Design review of a minibinder against UreE

The starting design is a 69-residue, three-helix minibinder that lies against the urease accessory protein UreE from Peribacillus, chiefly through its first two helices. The structures and outcomes described here all come from computation, and none has been checked by experiment.

Target sequence, possibly a single domain of the protein: MIVEEVLGNIEFIEKKAKHMEKVYLESDALRKRILRVKTDHGNEIGIRLKENKDLMDGDILYMDENNMIVIHTIDDDILTILPTTLGQMGDIAHQLGNRHLPAQFDGDEMLVQYDYLVEELLMELDIPFRREKRKVKQAFRHIGHSHD

Starting binder: SPEEAEEARRREVAEIAQGAFSELTTDEAAESLFRIFMRLAENESDREVLREQHRKKRAELEAERRAAQ

Computed backbone of the complex, before any changes:
């Protein structure tokens, strides 16, 4: 089976198939447009996306009445950063920018991949945070390299 | 002076917002960041600066989408 486009996302559909197969991907794999994967049932799928768009957690690769195939992102080791002032937000954004570390935002939370130097910095700046295993919806991307 | 402090604060808030928004590539992320900023704002002057920076970012993202067509 070759998948050339994403059919939708599980978060936004009303009707689901009777059965769901899952493709577990690391978050870094979400930015790939050409890859070969296996479902949790052992079915092999080729992905060859025509659009210049990243895969996302919950993306639907196949769907009919009986079965659907959905991407499930594997948990990352994450620092969830919870600034309480504009000054704290400015300090951490500046330091992440200097280190070229991308961040994501999910609701009221700022997310970066775990880095012990960032953890030490957050403690030094007294910025609230927690370390957790967490599913992210999108790949972390360096700015200026998105043309691929 | 009070006027110098107010202008320095407005400039500081603008720099914070511009730096943080510059990292974002989607409308959803920009909206989430804006909501965080509005929660952290201490006064209406902060909010005015943040709204302007959010508006600029939305315009940038729209322009990038048009250029990609």
């Amino acid at each position: 089976m070759i998948v050339e486009e994403v059919l939708g996302n599980i978060e936004f559909i009303e009707k689901k198939a009777k059965h769901m197969e899952k493709v577990y991907l690391e978050s870094d794999a979400l930015r790939k447009r050409i890859l070969r994967v296996k479902t949790d049932h052992g079915n092999e799928i080729g992905i060859r996306l025509k659009e210049n768009k990243d895969l996302m957690d919950g993306d639907i690769l196949y769907m009919d009445e009986n079965n659907m195939i959905v991407i499930h992102t594997i948990d990352d080791d994450i620092l969830t950063i919870l600034p309480t002032t504009l000054g704290q937000m400015g300090d951490i954004a500046h330091q992440l920018g200097n280190r070229h570390l991308p961040a994501q935002f999910d609701g009221d939370e700022m997310l970066v991949q775990y880095d012990y130097l960032v953890e030490e910095l957050l403690m030094e700046l007294d910025i609230p945070f927690r370390r957790e295993k967490r599913k992210v919806k999108q790949a972390f991307r360096h700015i200026g390299h998105s043309h691929d | 002076s009070p006027e110098e402090a107010e202008e320095a604060r407005r400039r500081e808030v603008a720099e914070i917002a511009q730096g943080a928004f510059s990292e974002l590539t989607t409308d959803e992320a920009a909206e989430s960041l804006f909501r965080i900023f509005m929660r952290l704002a201490e006064n209406e002057s902060d909010r005015e600066v943040l709204r302007e920076q959010h508006r600029k970012k939305r315009a940038e993202l729209e322009a990038e989408r048009r250029a990609a067509q």

The binder's first helix rests Val13 and Ile16 on the target's helical Leu86, with Ile16 also against Gly90 and Glu23 against Ile143. Leu24, in the following loop, joins Ser32, Leu33 and Ile36 of the second helix around Phe105 on a target strand. Further along, Phe37 meets the target's Leu86 and Met89, and Leu40 meets Thr84, Thr85 and Leu86. Asp46 in the third helix also reaches Leu86. Throughout, substitutions are in the binder, and residues numbered 83 or higher belong to the target.

The first mutant combines Arg9Trp, Phe37Arg and Leu40Phe, and the result is a large predicted loss. Arg9 only grazes the target's Leu86 in the starting design, while Phe37 and Leu40 sit firmly against it. The mutant has no reliable placement, so its contacts cannot be read. A charge facing Leu86 and Met89 is a plausible liability, as is extra bulk at position 40, but the effects cannot be separated.

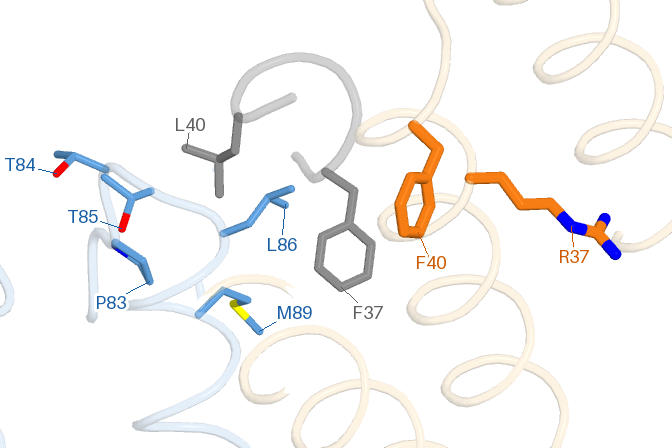
Leu40Phe and Phe37Arg laid onto the earlier pose near the target's Pro83 to Leu86 and Met89, with old side chains gray, new ones orange and target residues blue. These views use one predicted model apiece and draw its polar contacts as dashes; the text goes by what most predictions agree on, which may be fewer bonds.

Phe37Lys with Leu40Ser and Asp46Gln also gives a large predicted loss. All three original residues touch the target's Leu86, and again the model cannot settle on a position for the binder. Trading two hydrophobic side chains for a charged one and a small polar one probably leaves this nonpolar patch poorly covered.

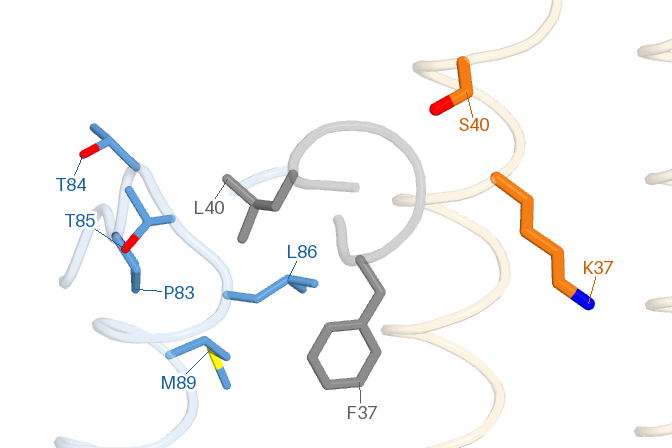
Leu40Ser and Phe37Lys laid onto the earlier pose beside the target's Thr84, Leu86 and Met89.

A large predicted loss follows from Leu24Ser, Ile36Val and Leu40Met together. Ser24 makes no lasting contact, and the shorter Val36 keeps only Asp108, so both positions let go of the target's Phe105. Met40 retains the leucine's partners and adds Pro83. Thinner packing around Phe105 may contribute, although the methionine cannot be cleared.

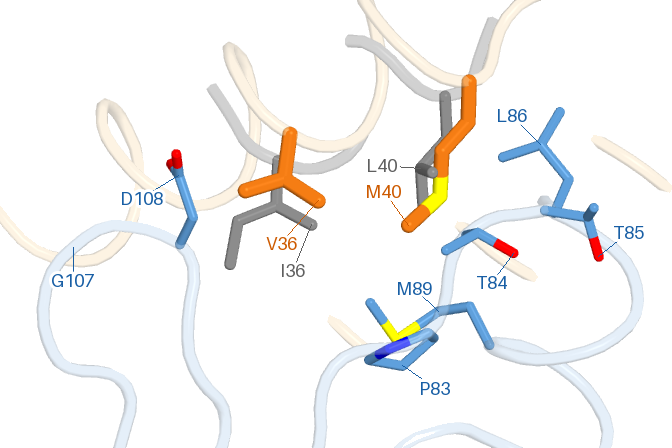
Leu40Met and Ile36Val with the target's Pro83 to Leu86, Met89 and Asp108.

The mutant carrying Ile36Leu, Arg39Gln and Leu40Phe shows a large predicted loss. Leu36 adds the target's Met89 and Met110, Gln39 settles against Asp108 where arginine only brushed it, and Phe40 gains Pro83 and Met89 while leaving Thr85. The binder shifts, however, pulling Ile16 off Gly90 and Leu24 off Phe105. The new contacts may reflect a displaced binder more than a closer fit.

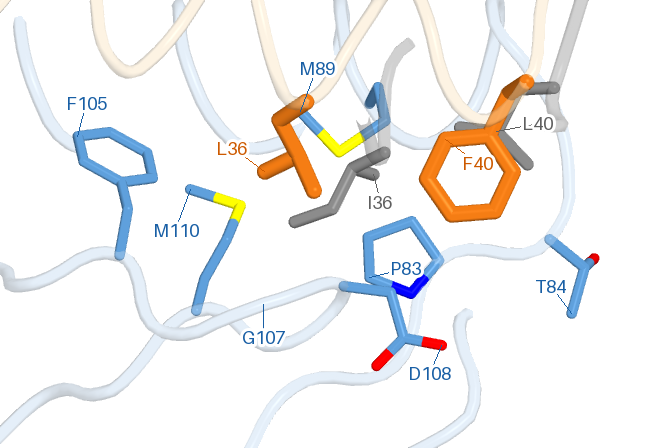
Leu40Phe and Ile36Leu among the target's Pro83, Met89, Phe105 and Met110.

Leu24Phe alone brings a clear predicted gain. The loop residue keeps the target's Phe105 and now reaches Ala103, while the binder's Ala29 gains Phe105 and Leu33 gains Met89. The ring appears to suit this nonpolar surface, perhaps partly by changing how the second helix settles. This mutant becomes the best design so far, and Phe24 is carried forward.

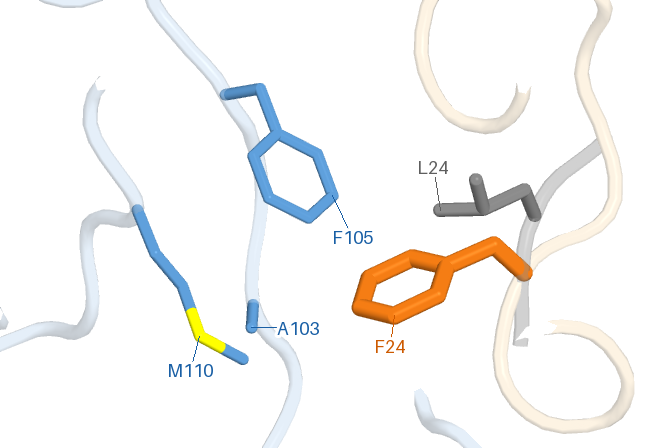
Leu24Phe beside the target's Ala103, Phe105 and Met110.

Adding Arg35Lys, Ile36His and Phe37Met produces a clear predicted loss. Arg35 forms a salt bridge with the target's Asp108 that lysine fails to keep. His36 retains the isoleucine's partners, adds Met89 and hydrogen-bonds to the Asp108 backbone, while Met37 touches the same residues as phenylalanine. The missing bridge or a polar ring beside Phe105 could be responsible.

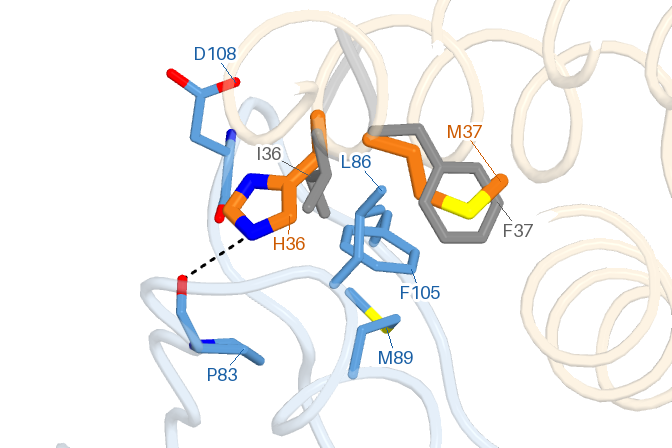
Ile36His and Phe37Met near the target's Leu86, Met89, Phe105 and Asp108.

Phe24Val leaves the prediction essentially unchanged, and phenylalanine stays. Valine holds the target's Phe105 but not Ala103, and the contacts that Ala29 and Leu33 had gained disappear. The contacts do not explain why so little changes. Nor can the earlier gain be put down simply to size or aromaticity, since a small branched side chain does about as well.

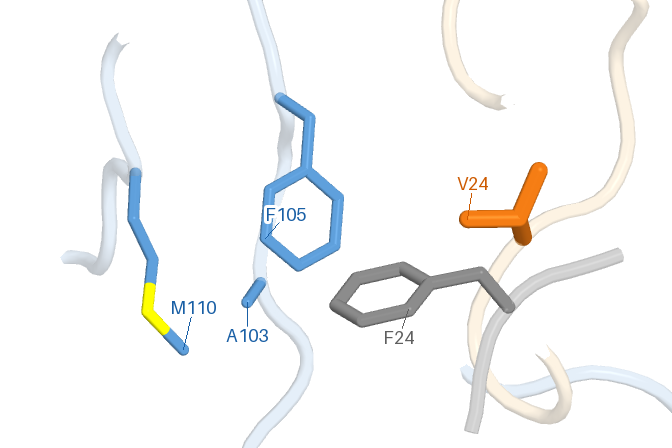
Phe24Val facing the target's Ala103, Phe105 and Met110.

With Arg9Tyr, Glu23Val and Ser32Leu, the predicted loss is large. Tyr9 gives up a faint touch on the target's Leu86, and Val23 trades Ile143 for Ala93 and Gly97. Leu32 still meets Phe105 but lacks the hydroxyl with which serine can hydrogen-bond to the Gly107 backbone. Val13 and Ile16 also leave Leu86, suggesting a less well seated first helix, though no single substitution can be blamed.

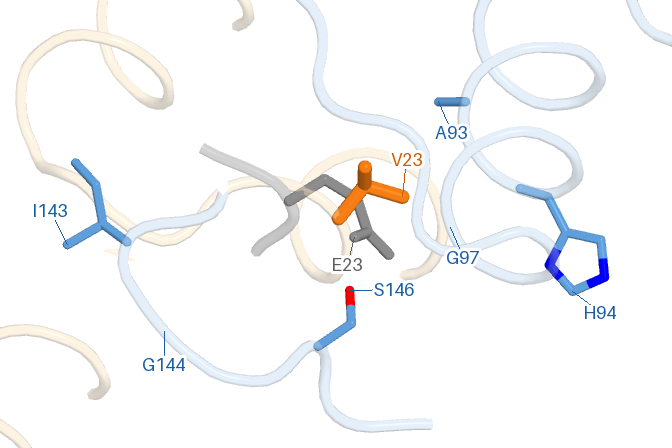
Glu23Val near the target's Ala93, Gly97 and Ile143.

Val13Glu, Ala20Glu and Phe24Met together cause a large predicted loss. Beforehand, Val13 lies on the target's Leu86, Ala20 just brushes Ala93, and Phe24 covers Ala103 and Phe105. Afterwards no dependable arrangement emerges. Two carboxylates facing nonpolar surface would be costly to strip of water, which is a likely explanation, and the methionine cannot be judged separately.

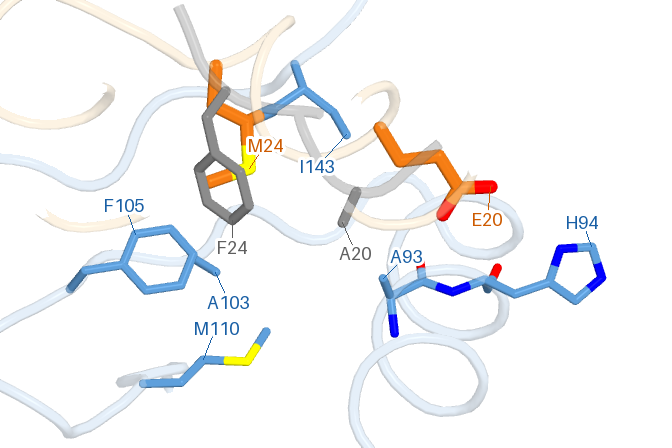
Phe24Met and Ala20Glu laid onto the earlier pose near the target's Ala93, Ala103 and Phe105.

Glu28Lys makes no appreciable difference to the prediction and is not kept. The glutamate has no stable partner on the target, and lysine merely grazes Gln138. The binder's residues 23 and 25 pick up Gly144 while Phe24 loses Ala103. Tolerance of a charge reversal suggests that position 28 is peripheral.

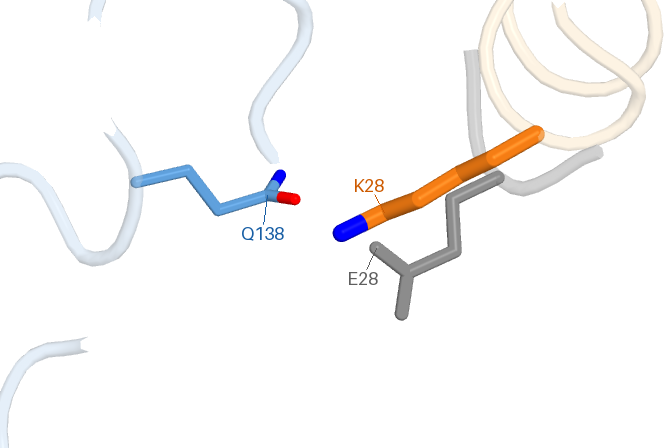
Glu28Lys and the target's Gln138.

The prediction also holds level for Leu33Phe, so leucine remains. The ring keeps the target's Met89 and Phe105 and extends to Ala93 and Met110, but the binder's Phe24 loses Phe105 while gaining Ala93. The two rings may be sharing out the same surface with no net benefit.

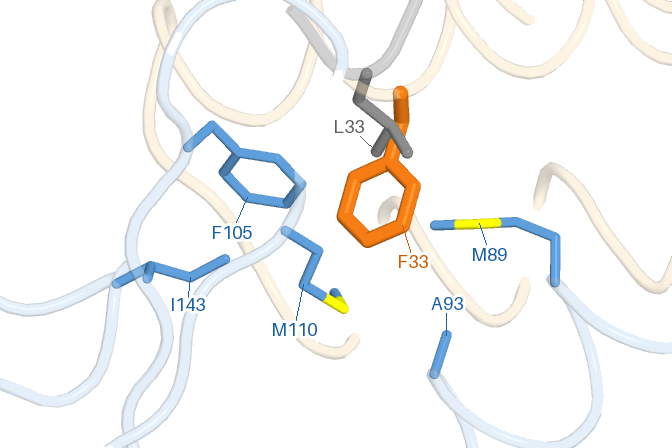
Leu33Phe among the target's Met89, Ala93, Phe105 and Met110.

Combining Phe24Trp, Leu33Ile and Leu40Gly yields a clear predicted loss. Tryptophan adds the target's Met110 and Ile143 to the phenylalanine's contacts, and Ile33 keeps Met89 and Phe105. Gly40, lacking a side chain, is barely in touch with the stretch from Pro83 to Leu86 that leucine covers, and Ile16 leaves Leu86 too. Lost packing there, or glycine's weak helix preference, may outweigh anything the tryptophan offers.

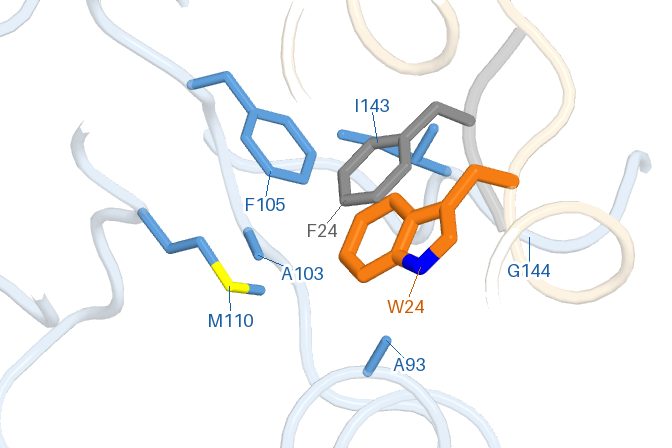
Phe24Trp with the target's Ala103, Phe105, Met110 and Ile143.

Ala29Gln is neutral in the prediction and is left behind. Both side chains touch the target's Phe105, and the glutamine finds no new partner. This position probably lies at the rim, where a longer polar group can face water.

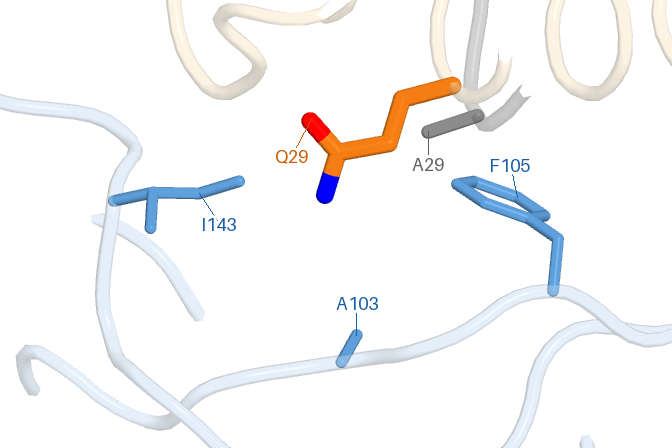
Ala29Gln beside the target's Ala103, Phe105 and Ile143.

Glu23Ile, Arg35Leu and Asp46Leu deliver a clear predicted gain. Ile23 keeps the target's Ile143 and adds Ala93 and Gly97, and the neighboring Phe24 now reaches Ala93 and Leu96. Leu35 replaces the salt bridge to Asp108 with packing against Gly107 and Asp108, so that bridge is dispensable here. Leu46 has no persistent contact, where aspartate grazed Leu86. A broader hydrophobic patch around positions 23 and 24 is a plausible cause, but no mutant isolates it. All three substitutions are carried forward in the new best design so far.

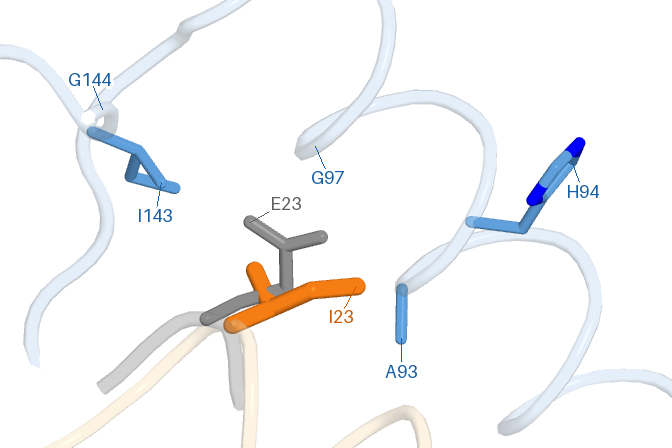
Glu23Ile against the target's Ala93, Gly97 and Ile143.

On this background, Phe24Asn, Ser32Gly and Leu33Ile give a clear predicted loss. Phe24 spans the target's Ala93, Leu96, Ala103, Phe105, Met110 and Ile143, and asparagine holds none of them. Gly32 loses the hydrogen bond to Gly107 and scarcely meets Phe105, while Ile33 adds Met89. The binder moves, and Leu35 leaves Gly107 and Asp108. Vacating the nonpolar site at position 24 probably contributes.

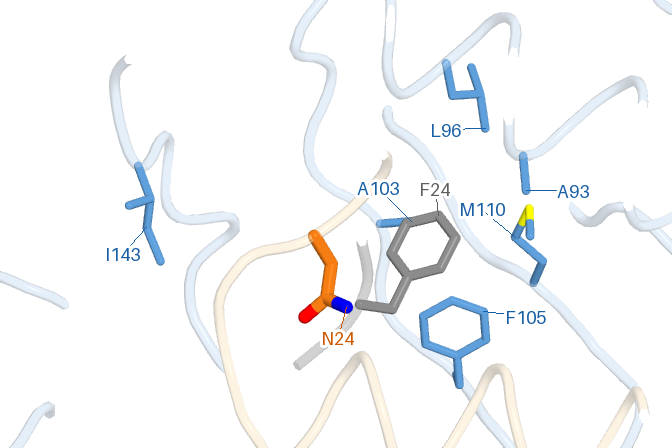
Phe24Asn with the target's Ala93, Leu96, Ala103, Phe105, Met110 and Ile143.

The predicted loss is large for Ile23Phe, Phe24Glu and Leu40Val. Phe23 gives up the target's Ala93, Glu24 retains only Phe105, and the shorter Val40 no longer reaches Pro83. Ile16 and Leu35 lose contacts as well. A charge in the nonpolar site, combined with reduced packing at the other end of the interface, could account for the drop.

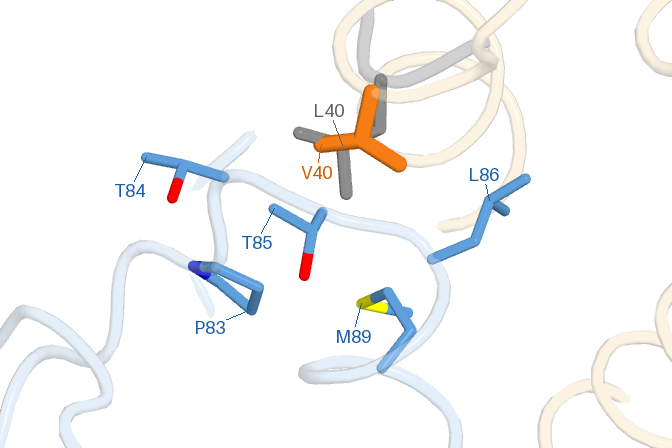
Leu40Val beside the target's Pro83 to Leu86 and Met89.

Glu64Asp on its own results in a clear predicted loss. This third-helix position has no sustained target contact with either side chain, yet Phe24 loses the target's Ala93, Leu96 and Ile143. Local contacts offer no explanation. Aspartate favors helices less than glutamate does, so an indirect effect on the fold is possible, as is variability in the prediction.

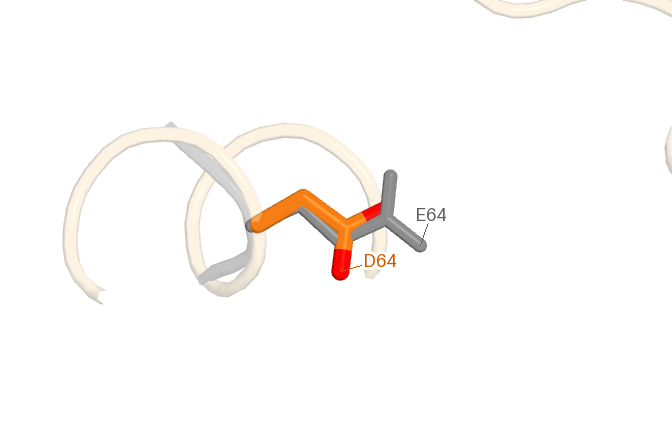
Glu64Asp, with the old binder laid onto the new pose and no target residue near enough to draw.

Leu40Asn, another single substitution, brings a large predicted loss. Asparagine hydrogen-bonds to the backbone of the target's Pro83 and stays against Thr84 and Thr85, but it loses Leu86. The distant Phe24 also slips from Ala93, Leu96 and Met110. A hydrogen bond seems a poor substitute for the leucine's hydrophobic packing.

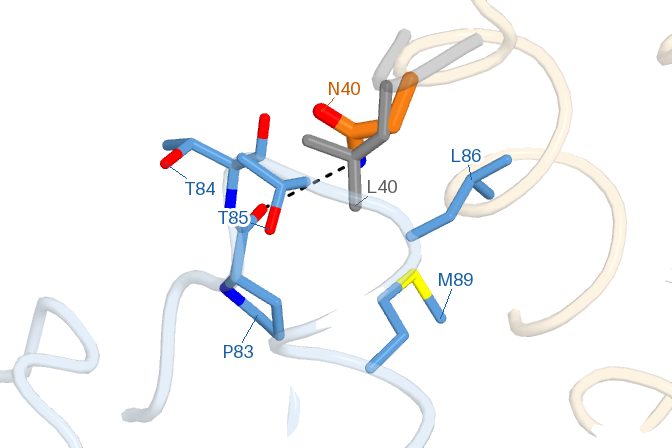
Leu40Asn near the target's Pro83, Thr84, Thr85 and Leu86.

For Leu40Met the outcome is a clear predicted loss, smaller than with asparagine. Methionine touches the same target residues as leucine, Pro83 through Leu86, so its partners alone do not explain the result. Elsewhere Ile23 trades Gly97 for Leu96, and Phe24 loses Ala93 and Leu96. Leucine's branched, less flexible shape may seat the binder better.

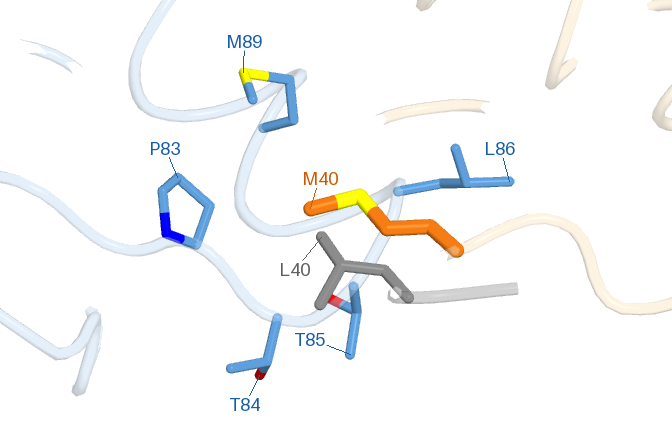
Leu40Met near the target's Pro83 to Leu86 and Met89.

The best design overall carries Glu23Ile, Leu24Phe, Arg35Leu and Asp46Leu. It represents a large predicted gain over the start, and its interface is modelled with confidence.

Final binder: SPEEAEEARRREVAEIAQGAFSIFTTDEAAESLFLIFMRLAENESLREVLREQHRKKRAELEAERRAAQ

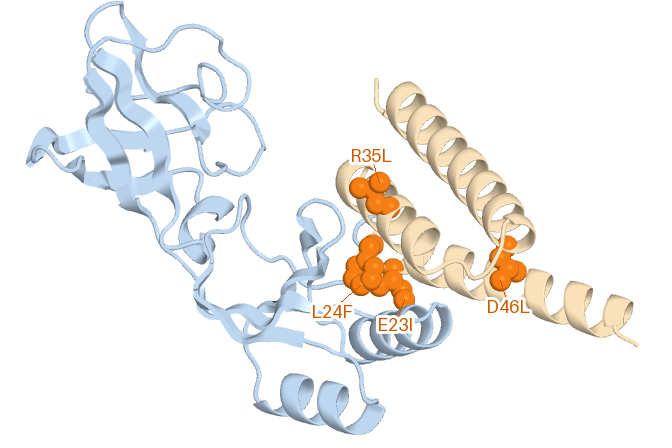
The final complex, with the target pale blue, the binder pale orange and side chains that differ from the start shown as orange spheres.

The predictions favor a binder that covers two linked, mostly nonpolar areas of this target. At the target's Pro83 to Leu86 and Met89, they favor leucine at binder position 40, with the hydrophobic Val13, Ile16, Phe37 and Leu50 alongside. Even methionine falls short at position 40, and asparagine costs more. Across the target's Ala93, Leu96, Phe105 and Ile143, they favor a hydrophobic residue at position 24 with isoleucine beside it at 23. Phenylalanine is the choice retained at 24, although valine matched it before Ile23 arrived, and the support for Ile23 is shared with Leu35 and Leu46.

Leu33 and Ile36 complete the packing around the target's Phe105. At the polar edge, the final model has Ser32 hydrogen-bonding to the Gly107 backbone, Leu35 lying against Gly107 and Asp108, and Arg39 forming a salt bridge with Asp108 and backbone hydrogen bonds to Pro83 and Asp108. The binder tolerates lysine at 28, glutamine at 29 and phenylalanine at 33 without predicted benefit. The predictions argue against charged or small polar side chains at positions 13, 20, 24, 37 and 40, although most of that evidence comes from combined substitutions. They also caution against assuming that extra contacts mean a better design, or that a conservative change away from the interface is harmless.